# Fitting a nanobody to a charged helix-turn-helix surface

How does a protein grip a surface where hydrophobic side chains lie among acids and bases? It must cover the greasy parts while compensating the polar groups for the water they lose. Our target, a helix-turn-helix transcriptional regulator from Lachnospiraceae, poses this problem to a nanobody.

Target: MQQISYNSVEDITDDIRKQIGWRIQEKRIEKGITAVDLSTYLNITANQVSRIERGCAGIDIYKLIVICKILGVSADYILFGEMKEENITISKEQFEAINGLISMFGKEKL

Starting binder: DVQLQESGGGLVQAGGSLRLSCAASGSLLSKYIKGWWRQAPGKEREFVARIRKADDIRLADSVKGRFTISIDSAENTLALQMNRLKPEDTAVYYCFAVDYYDYWGQGTQVTVSS

The predicted pose of the binder on its target:
Amino acid sequence: MQQISYNSVEDITDDIRKQIGWRIQEKRIEKGITAVDLSTYLNITANQVSRIERGCAGIDIYKLIVICKILGVSADYILFGEMKEENITISKEQFEAINGLISMFGKEKL
Amino acid sequence: DVQLQESGGGLVQAGGSLRLSCAASGSLLSKYIKGWWRQAPGKEREFVARIRKADDIRLADSVKGRFTISIDSAENTLALQMNRLKPEDTAVYYCFAVDYYDYWGQGTQVTVSS
């Protein structure tokens, strides 16, 4: 269980809104989409897009779905951010064994 | 209302360098995100780089290791140093800044000849 150090539920909610808003803004900028463009897709004002991106307003599930489709990102990323990849270290013997299995199956339809 | 003006574009041979500059009529440090987009003829706008604070920089994968973004707070300018330029870097480059609204420059042409 991951421990979260917050003073209150309101602190957690504010932090979550800010993080979600920041990820939306980051991705739309990366996609070359203006706040006005996004506001058109969401059928809201550009001011409301600004408020969402700054964490001053929340989004409903419908807006989340549209945002994900338009920005080409998963809801998982928007809601929770990047998940760290685990590094996997294998021995030379394990690597050779894996290659052996791949060669045995590589001739068959995968 | 913030006015952004790009400069430093031009024609350069492949492998060369250019430094773009973006001057602002208001404080760039007060804007949350500052950066560069580019658009080649017949293509969609493409993200190039952005900076939020001096140490919070993101570059597009296509330009990592070749481009550097910086802010000169004393001069109130945003810079894009472009090294090892390729023909596919040919585009109009736009400076942008974001706070409550998005602000854009007029663009500066960069042309990389093979």

Every structure and binding change here comes from computation rather than experiment. Numbering is sequential along each chain, not an antibody scheme. Each variant is made from, and compared with, the baseline, the best design so far.

## 1. R50K, Y100A, D102G

Are these mutations expected to enhance affinity or reduce it?

Prediction: Reduce it.

In the baseline, the binder's Arg50, in CDR2, pairs with target Glu26. In CDR3, its Tyr100 rests against target Arg54 and its Asp102 pairs with target Arg28. The variant cannot be placed reliably, plausibly because alanine and glycine strip away surface and charge.

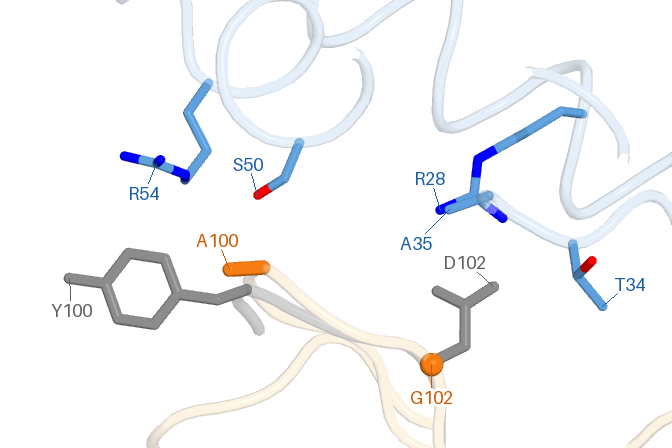
Y100A and D102G overlaid on the earlier pose, with old side chains gray, new ones orange, and target residues including Arg28 and Arg54 blue. Dashes in these pictures mark polar contacts in a single prediction; only those that persist from model to model count as bonds in the text.

## 2. I33L, Y100E, D102E

What is their predicted effect on binding?

Prediction: Positive, and strongly so. This becomes the baseline.

In CDR1, Leu33 keeps its predecessor's contact with target Gln25 and adds hydrophobic target Ile29. Glu100, like the tyrosine, lies against target Arg54 and hydrogen-bonds through its backbone to target Ser50. Glu102 preserves the salt bridge to target Arg28 and a hydrogen bond to the backbone of target Ala35. Better packing and an acid near arginine may both help, but we cannot divide the credit.

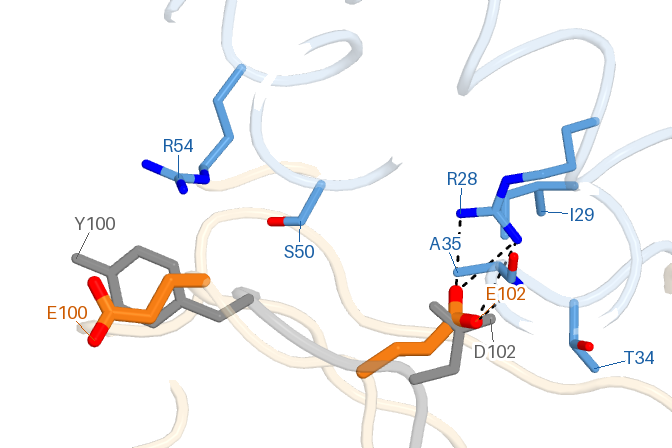
D102E and Y100E beside target Arg28, Ala35, Ser50 and Arg54.

## 3. Y32K, R50N

Does this pair leave predicted affinity intact?

Prediction: No, it drops sharply.

The binder's Tyr32, in CDR1, hydrogen-bonds to target Gln25 and touches target Arg54. Lysine would bring positive charge near that arginine, while neutral Asn50 cannot form a salt bridge with target Glu26. Either could explain why no dependable complex emerges.

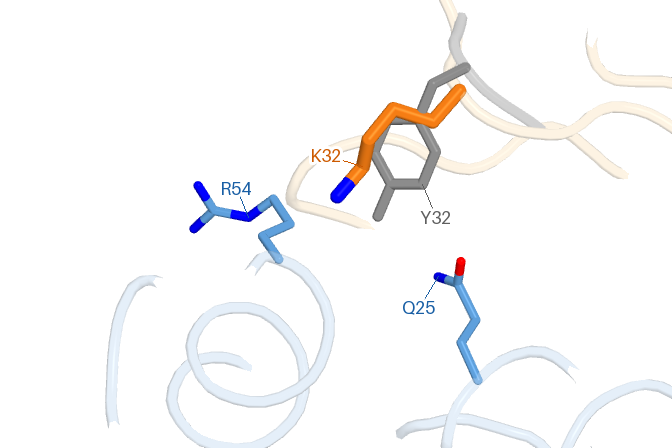
Y32K overlaid on the earlier pose, near target Gln25 and Arg54.

## 4. R52L, R58K, E100Q

Is modelled binding enhanced in this variant?

Prediction: No, it is greatly diminished.

The baseline's CDR2 residues Arg52 and Arg58 both pair with target Glu26, and Arg52 also hydrogen-bonds to target Gln25. Lysine keeps a positive charge, leucine does not, and Gln100 removes an acid near target Arg54. The variant's position is uncertain, so poorer charge matching is only an inference.

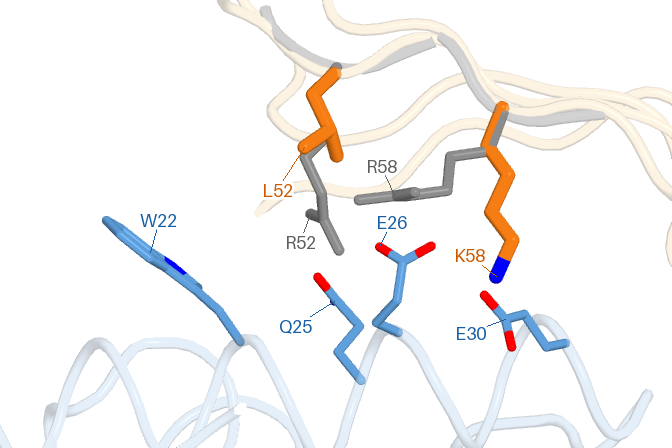
R58K and R52L overlaid on the earlier pose, near target Gln25, Glu26 and Glu30.

## 5. Y32S, L33M, E102D

Should these strengthen the binder's hold?

Prediction: No, binding gets weaker.

Small Ser32 only grazes target Gln25, where tyrosine makes a hydrogen bond. Met33 and Asp102 keep their predecessors' contacts, but in the framework, Trp37 loses target Ile33 and Arg45 loses its salt bridge to target Asp37. The cost may therefore extend beyond the mutated positions.

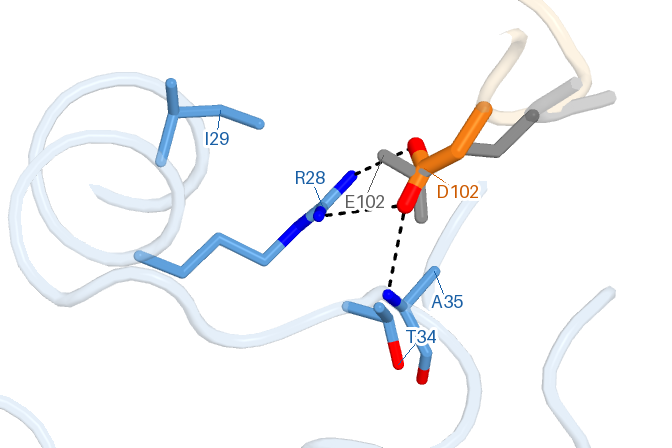
E102D beside target Arg28, Thr34 and Ala35.

## 6. Y32D, L33F, R52V, E102Y

Do these disrupt the modelled association?

Prediction: Yes, severely.

No convincing arrangement is found. Val52 and Tyr102 cannot supply the salt bridges to target Glu26 and Arg28, Phe33 adds bulk near target Ile29, and Asp32 removes a ring from beside target Gln25. Any of these might contribute.

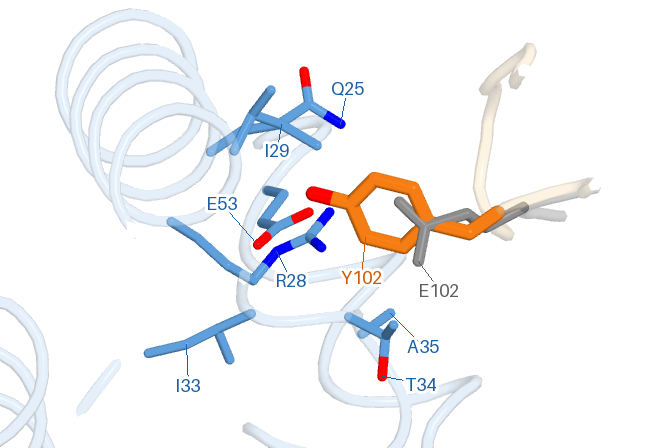
E102Y overlaid on the earlier pose, near target Arg28, Ile29 and Ala35.

## 7. L29S, Y32D, R58K, V98I

Should we expect higher affinity or lower?

Prediction: Higher. All four mutations join the baseline.

In CDR3, Val98 only brushes target Gln25, whereas the larger Ile98 reaches target Ile29. Position 58 trades a salt bridge with target Glu26 for one with target Glu30, despite the like charge of target Lys27 nearby. Asp32 gives up tyrosine's contacts, and binder position 29 has no lasting contact either way. Extra hydrophobic packing is a plausible benefit, and Tyr32 is evidently dispensable here.

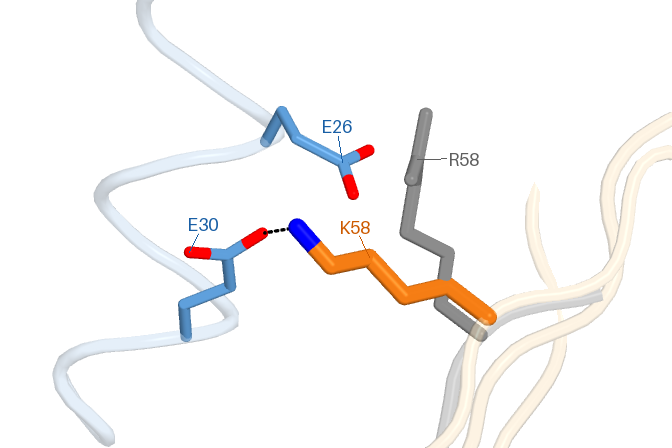
R58K beside target Glu26 and Glu30.

## 8. R52L, Y101P

Briefly, what is the computed effect on binding?

Prediction: Strongly negative.

Leu52 loses arginine's bonds to target Gln25 and Glu26. In CDR3, Tyr101 only skims target Ser50, but with proline there, neighbouring Glu100 loses its backbone hydrogen bond to that serine, perhaps because the loop changes shape. A new salt bridge from Glu100 to target Arg54 apparently cannot compensate.

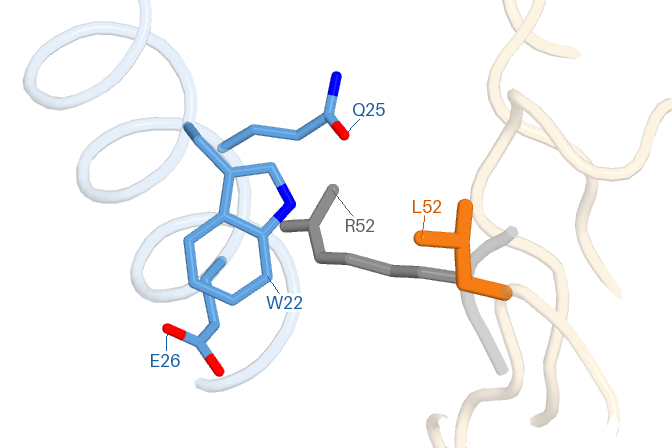
R52L beside target Trp22, Gln25 and Glu26.

## 9. K31I, Y101G

Is predicted affinity left as it was?

Prediction: No, it actually increases. Both mutations carry forward.

Binder position 31, in CDR1, has no persistent target contact before or after, and Gly101 gives up a faint touch on target Ser50. The contacts do not explain this gain.

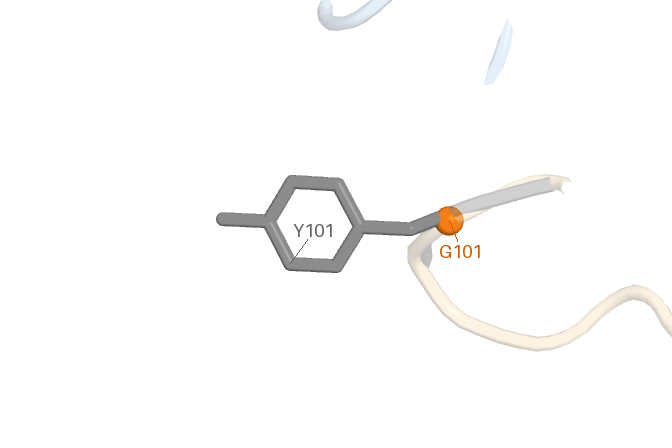
Y101G, with no target residue close enough to draw.

## 10. E100D, E102D

Is computed binding enhanced by these shorter acids?

Prediction: No, it is diminished.

Asp102 retains the contacts with target Arg28 and Ala35. Asp100 keeps its backbone bond to target Ser50 but no longer leans on target Arg54. Charge is unchanged, so side-chain reach probably matters.

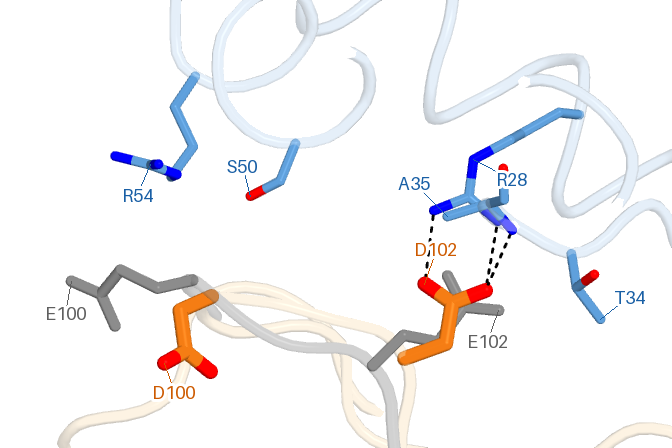
E102D and E100D beside target Arg28, Ala35, Ser50 and Arg54.

## 11. L33M, R50H, E100N, E102F

Does this set tighten the modelled grip?

Prediction: No, binding gets much weaker.

The variant has no trustworthy placement. Phe102 cannot form a salt bridge with target Arg28, and mostly neutral His50 is a poorer partner for target Glu26. These losses seem likely causes, though Met33 and Asn100 also alter contact positions.

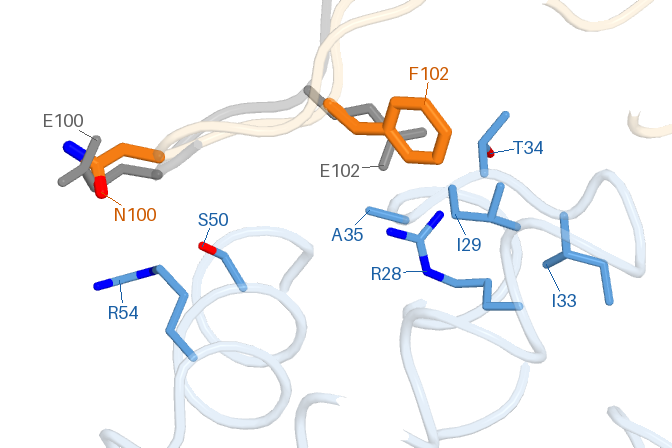
E102F and E100N overlaid on the earlier pose, near target Arg28, Ser50 and Arg54.

## 12. K58E, E102N

Is this pair expected to disrupt association?

Prediction: Yes, badly.

Glu58 abandons target Glu30 for target Trp22, as repulsion between acids would suggest. Neutral Asn102 loses the bonds to target Arg28 and Ala35. The whole binder shifts, and its Trp37 loses a hydrogen bond to the backbone of target Ile29.

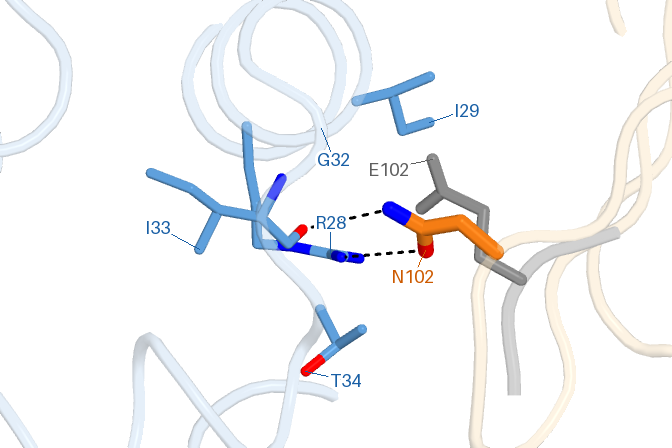
E102N near target Arg28 and Thr34, with the old binder overlaid on the new pose.

## 13. K58Y, F96Y

Are these tyrosines expected to raise affinity or lower it?

Prediction: Lower it.

Tyr58 exchanges the salt bridge to target Glu30 for contact with target Trp22. In CDR3, Tyr96 still meets target Ile29 and adds a hydrogen bond to target Gln25. But the binder moves, and its Leu33 loses both those partners, which may outweigh the new bond.

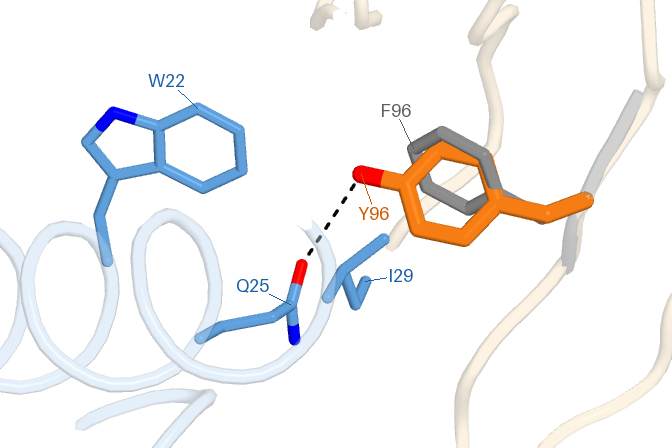
F96Y near target Trp22, Gln25 and Ile29, with the old binder overlaid on the new pose.

## 14. L33I, R52Y, I98T, E102K

In short, what is the expected effect on binding?

Prediction: Very negative.

Lys102 would face target Arg28 with a like charge, Thr98 would offer a hydroxyl to greasy target Ile29, and Tyr52 lacks a charge for target Glu26. Binder position 33 also reverts to isoleucine. Without a reliable structure, any explanation remains tentative.

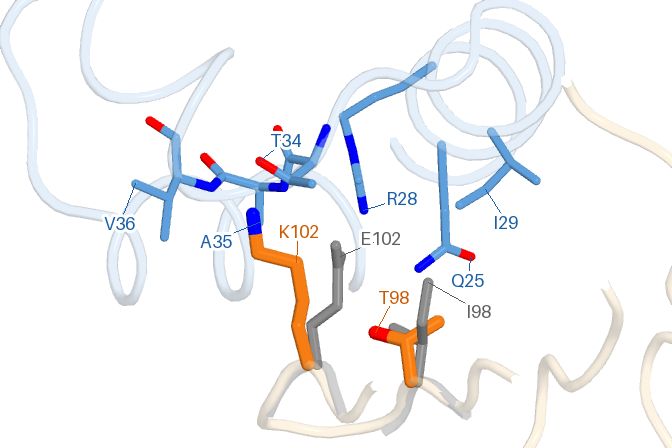
E102K and I98T overlaid on the earlier pose, near target Arg28 and Ile29.

## 15. L33I, F96L, D99H, E100R

Does computed affinity stay intact?

Prediction: No, it falls steeply.

The binder's Ile33 keeps leucine's contacts, but Leu96 loses the ring's contact with target Ile29. Arg100 keeps the backbone bond to target Ser50 yet stops resting on target Arg54, and His99 loses aspartate's light touch on both. Framework Arg45 also loses its hydrogen bond to target Gly32. Several losses probably add up.

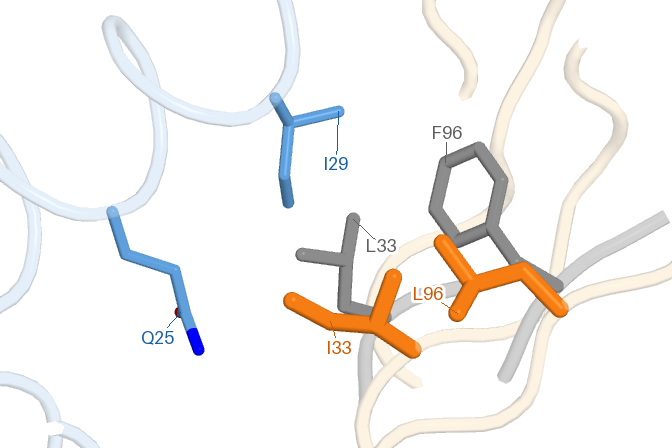
L33I and F96L beside target Gln25 and Ile29.

## 16. R50W, R52N

Is predicted binding enhanced here?

Prediction: No, it is reduced.

Trp50 lies against target Glu26 and hydrogen-bonds to target Glu30, while Asn52 hydrogen-bonds to Glu26. The arginines' salt bridges disappear, as does that of binder Lys58. Neutral partners seem to serve this acidic patch less well.

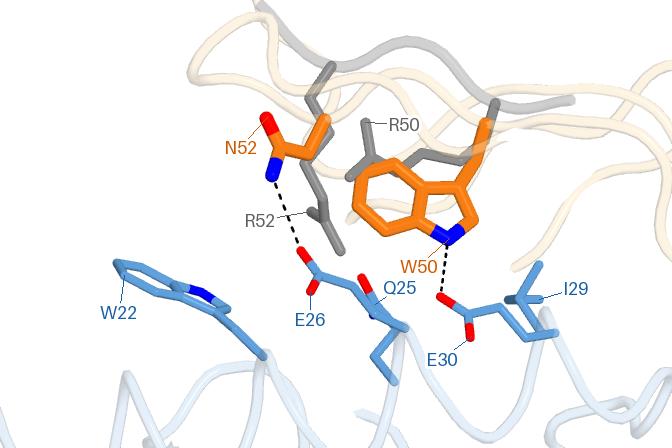
R50W and R52N beside target Trp22, Glu26 and Glu30.

## 17. F96L, E100R

Should this pair strengthen the hold on the target?

Prediction: No, it weakens.

Leu96 again falls short of target Ile29, and Arg100 sets a positive charge beside target Arg54. Lost packing and repulsion are both reasonable suspects, but the mutations are not tested apart.

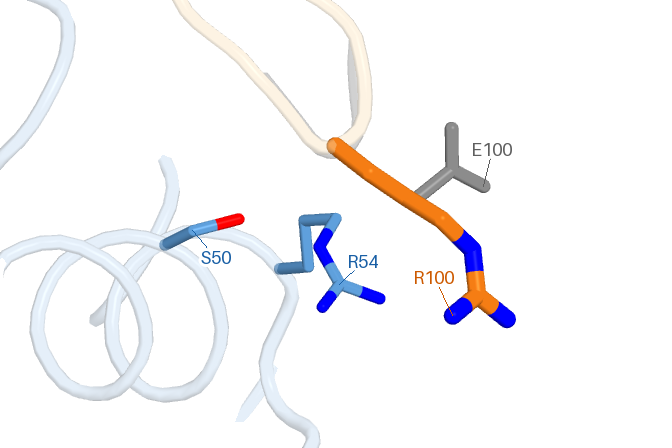
E100R beside target Ser50 and Arg54.

## 18. R52Y, D99E, E100D

Do these disturb the computed association?

Prediction: Yes, it is impaired.

Tyr52 keeps contact with target Trp22 but loses the bonds to target Gln25 and Glu26, suggesting that bulk cannot replace arginine's polar tip. Glu99 remains marginal, Asp100 again loses target Arg54, and binder Leu33 slips off target Ile29.

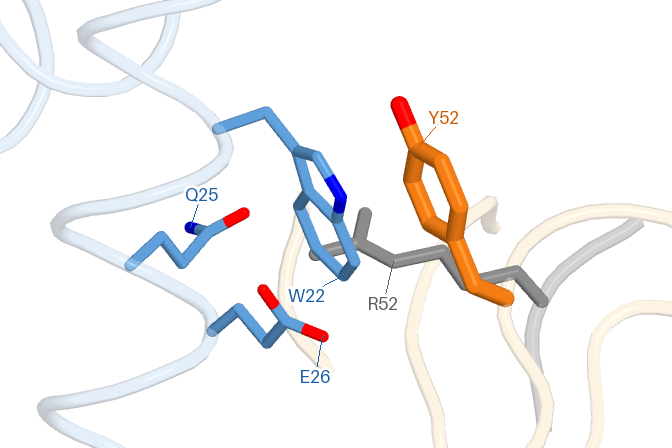
R52Y beside target Trp22, Gln25 and Glu26.

## 19. L33N, R50H

Is this pair expected to enhance affinity or reduce it?

Prediction: Reduce it.

Asn33 hydrogen-bonds to target Gln25 but gives up leucine's packing there and against target Ile29. His50 scarcely reaches target Glu26. Binder Lys58 now pairs with that acid, apparently without making up the difference.

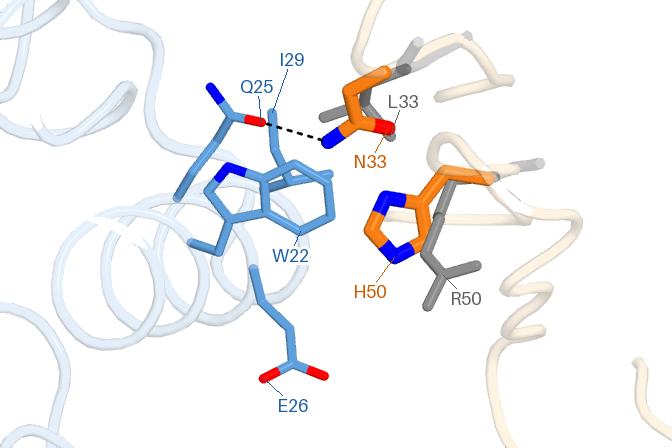
L33N and R50H beside target Gln25, Glu26 and Ile29.

## What this target wants

The best design is variant 9, predicted to bind far better than the start, with a confidently modelled interface. It carries L29S, K31I, Y32D, I33L, R58K, V98I, Y100E, Y101G and D102E.

Final binder: DVQLQESGGGLVQAGGSLRLSCAASGSLSSIDLKGWWRQAPGKEREFVARIRKADDIKLADSVKGRFTISIDSAENTLALQMNRLKPEDTAVYYCFAIDEGEYWGQGTQVTVSS

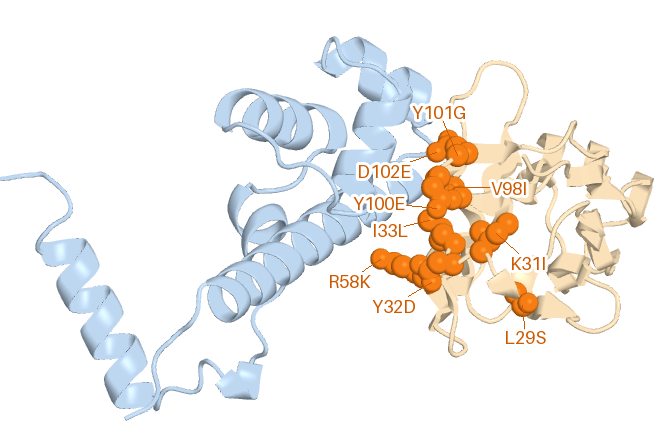
The final complex, with the target pale blue, the binder pale orange and side chains that differ from the start as orange spheres.

Because mutations always come in groups here, preferences at single positions are inferences. The predictions favor a hydrophobic cluster around target Ile29, built from binder Leu33, Phe96 and Ile98 with framework Trp37 and Phe47. Framework Arg45 and Trp104 engage the adjoining target loop, although none of these framework residues is varied.

Around that cluster, they favor matched charges: binder Arg50 and Arg52 against target Glu26, binder Lys58 against target Glu30, and binder Glu102 against target Arg28. At binder position 100 they favor glutamate, long enough to lie against target Arg54 while its backbone bonds to target Ser50. Binder positions 32 and 101 need no aromatic ring.

They disfavor variants that neutralize or reverse those charges, shorten the glutamates, put smaller or more polar side chains into the cluster, or place proline at binder position 101. Above all, they favor keeping the central packing and its flanking salt bridges together.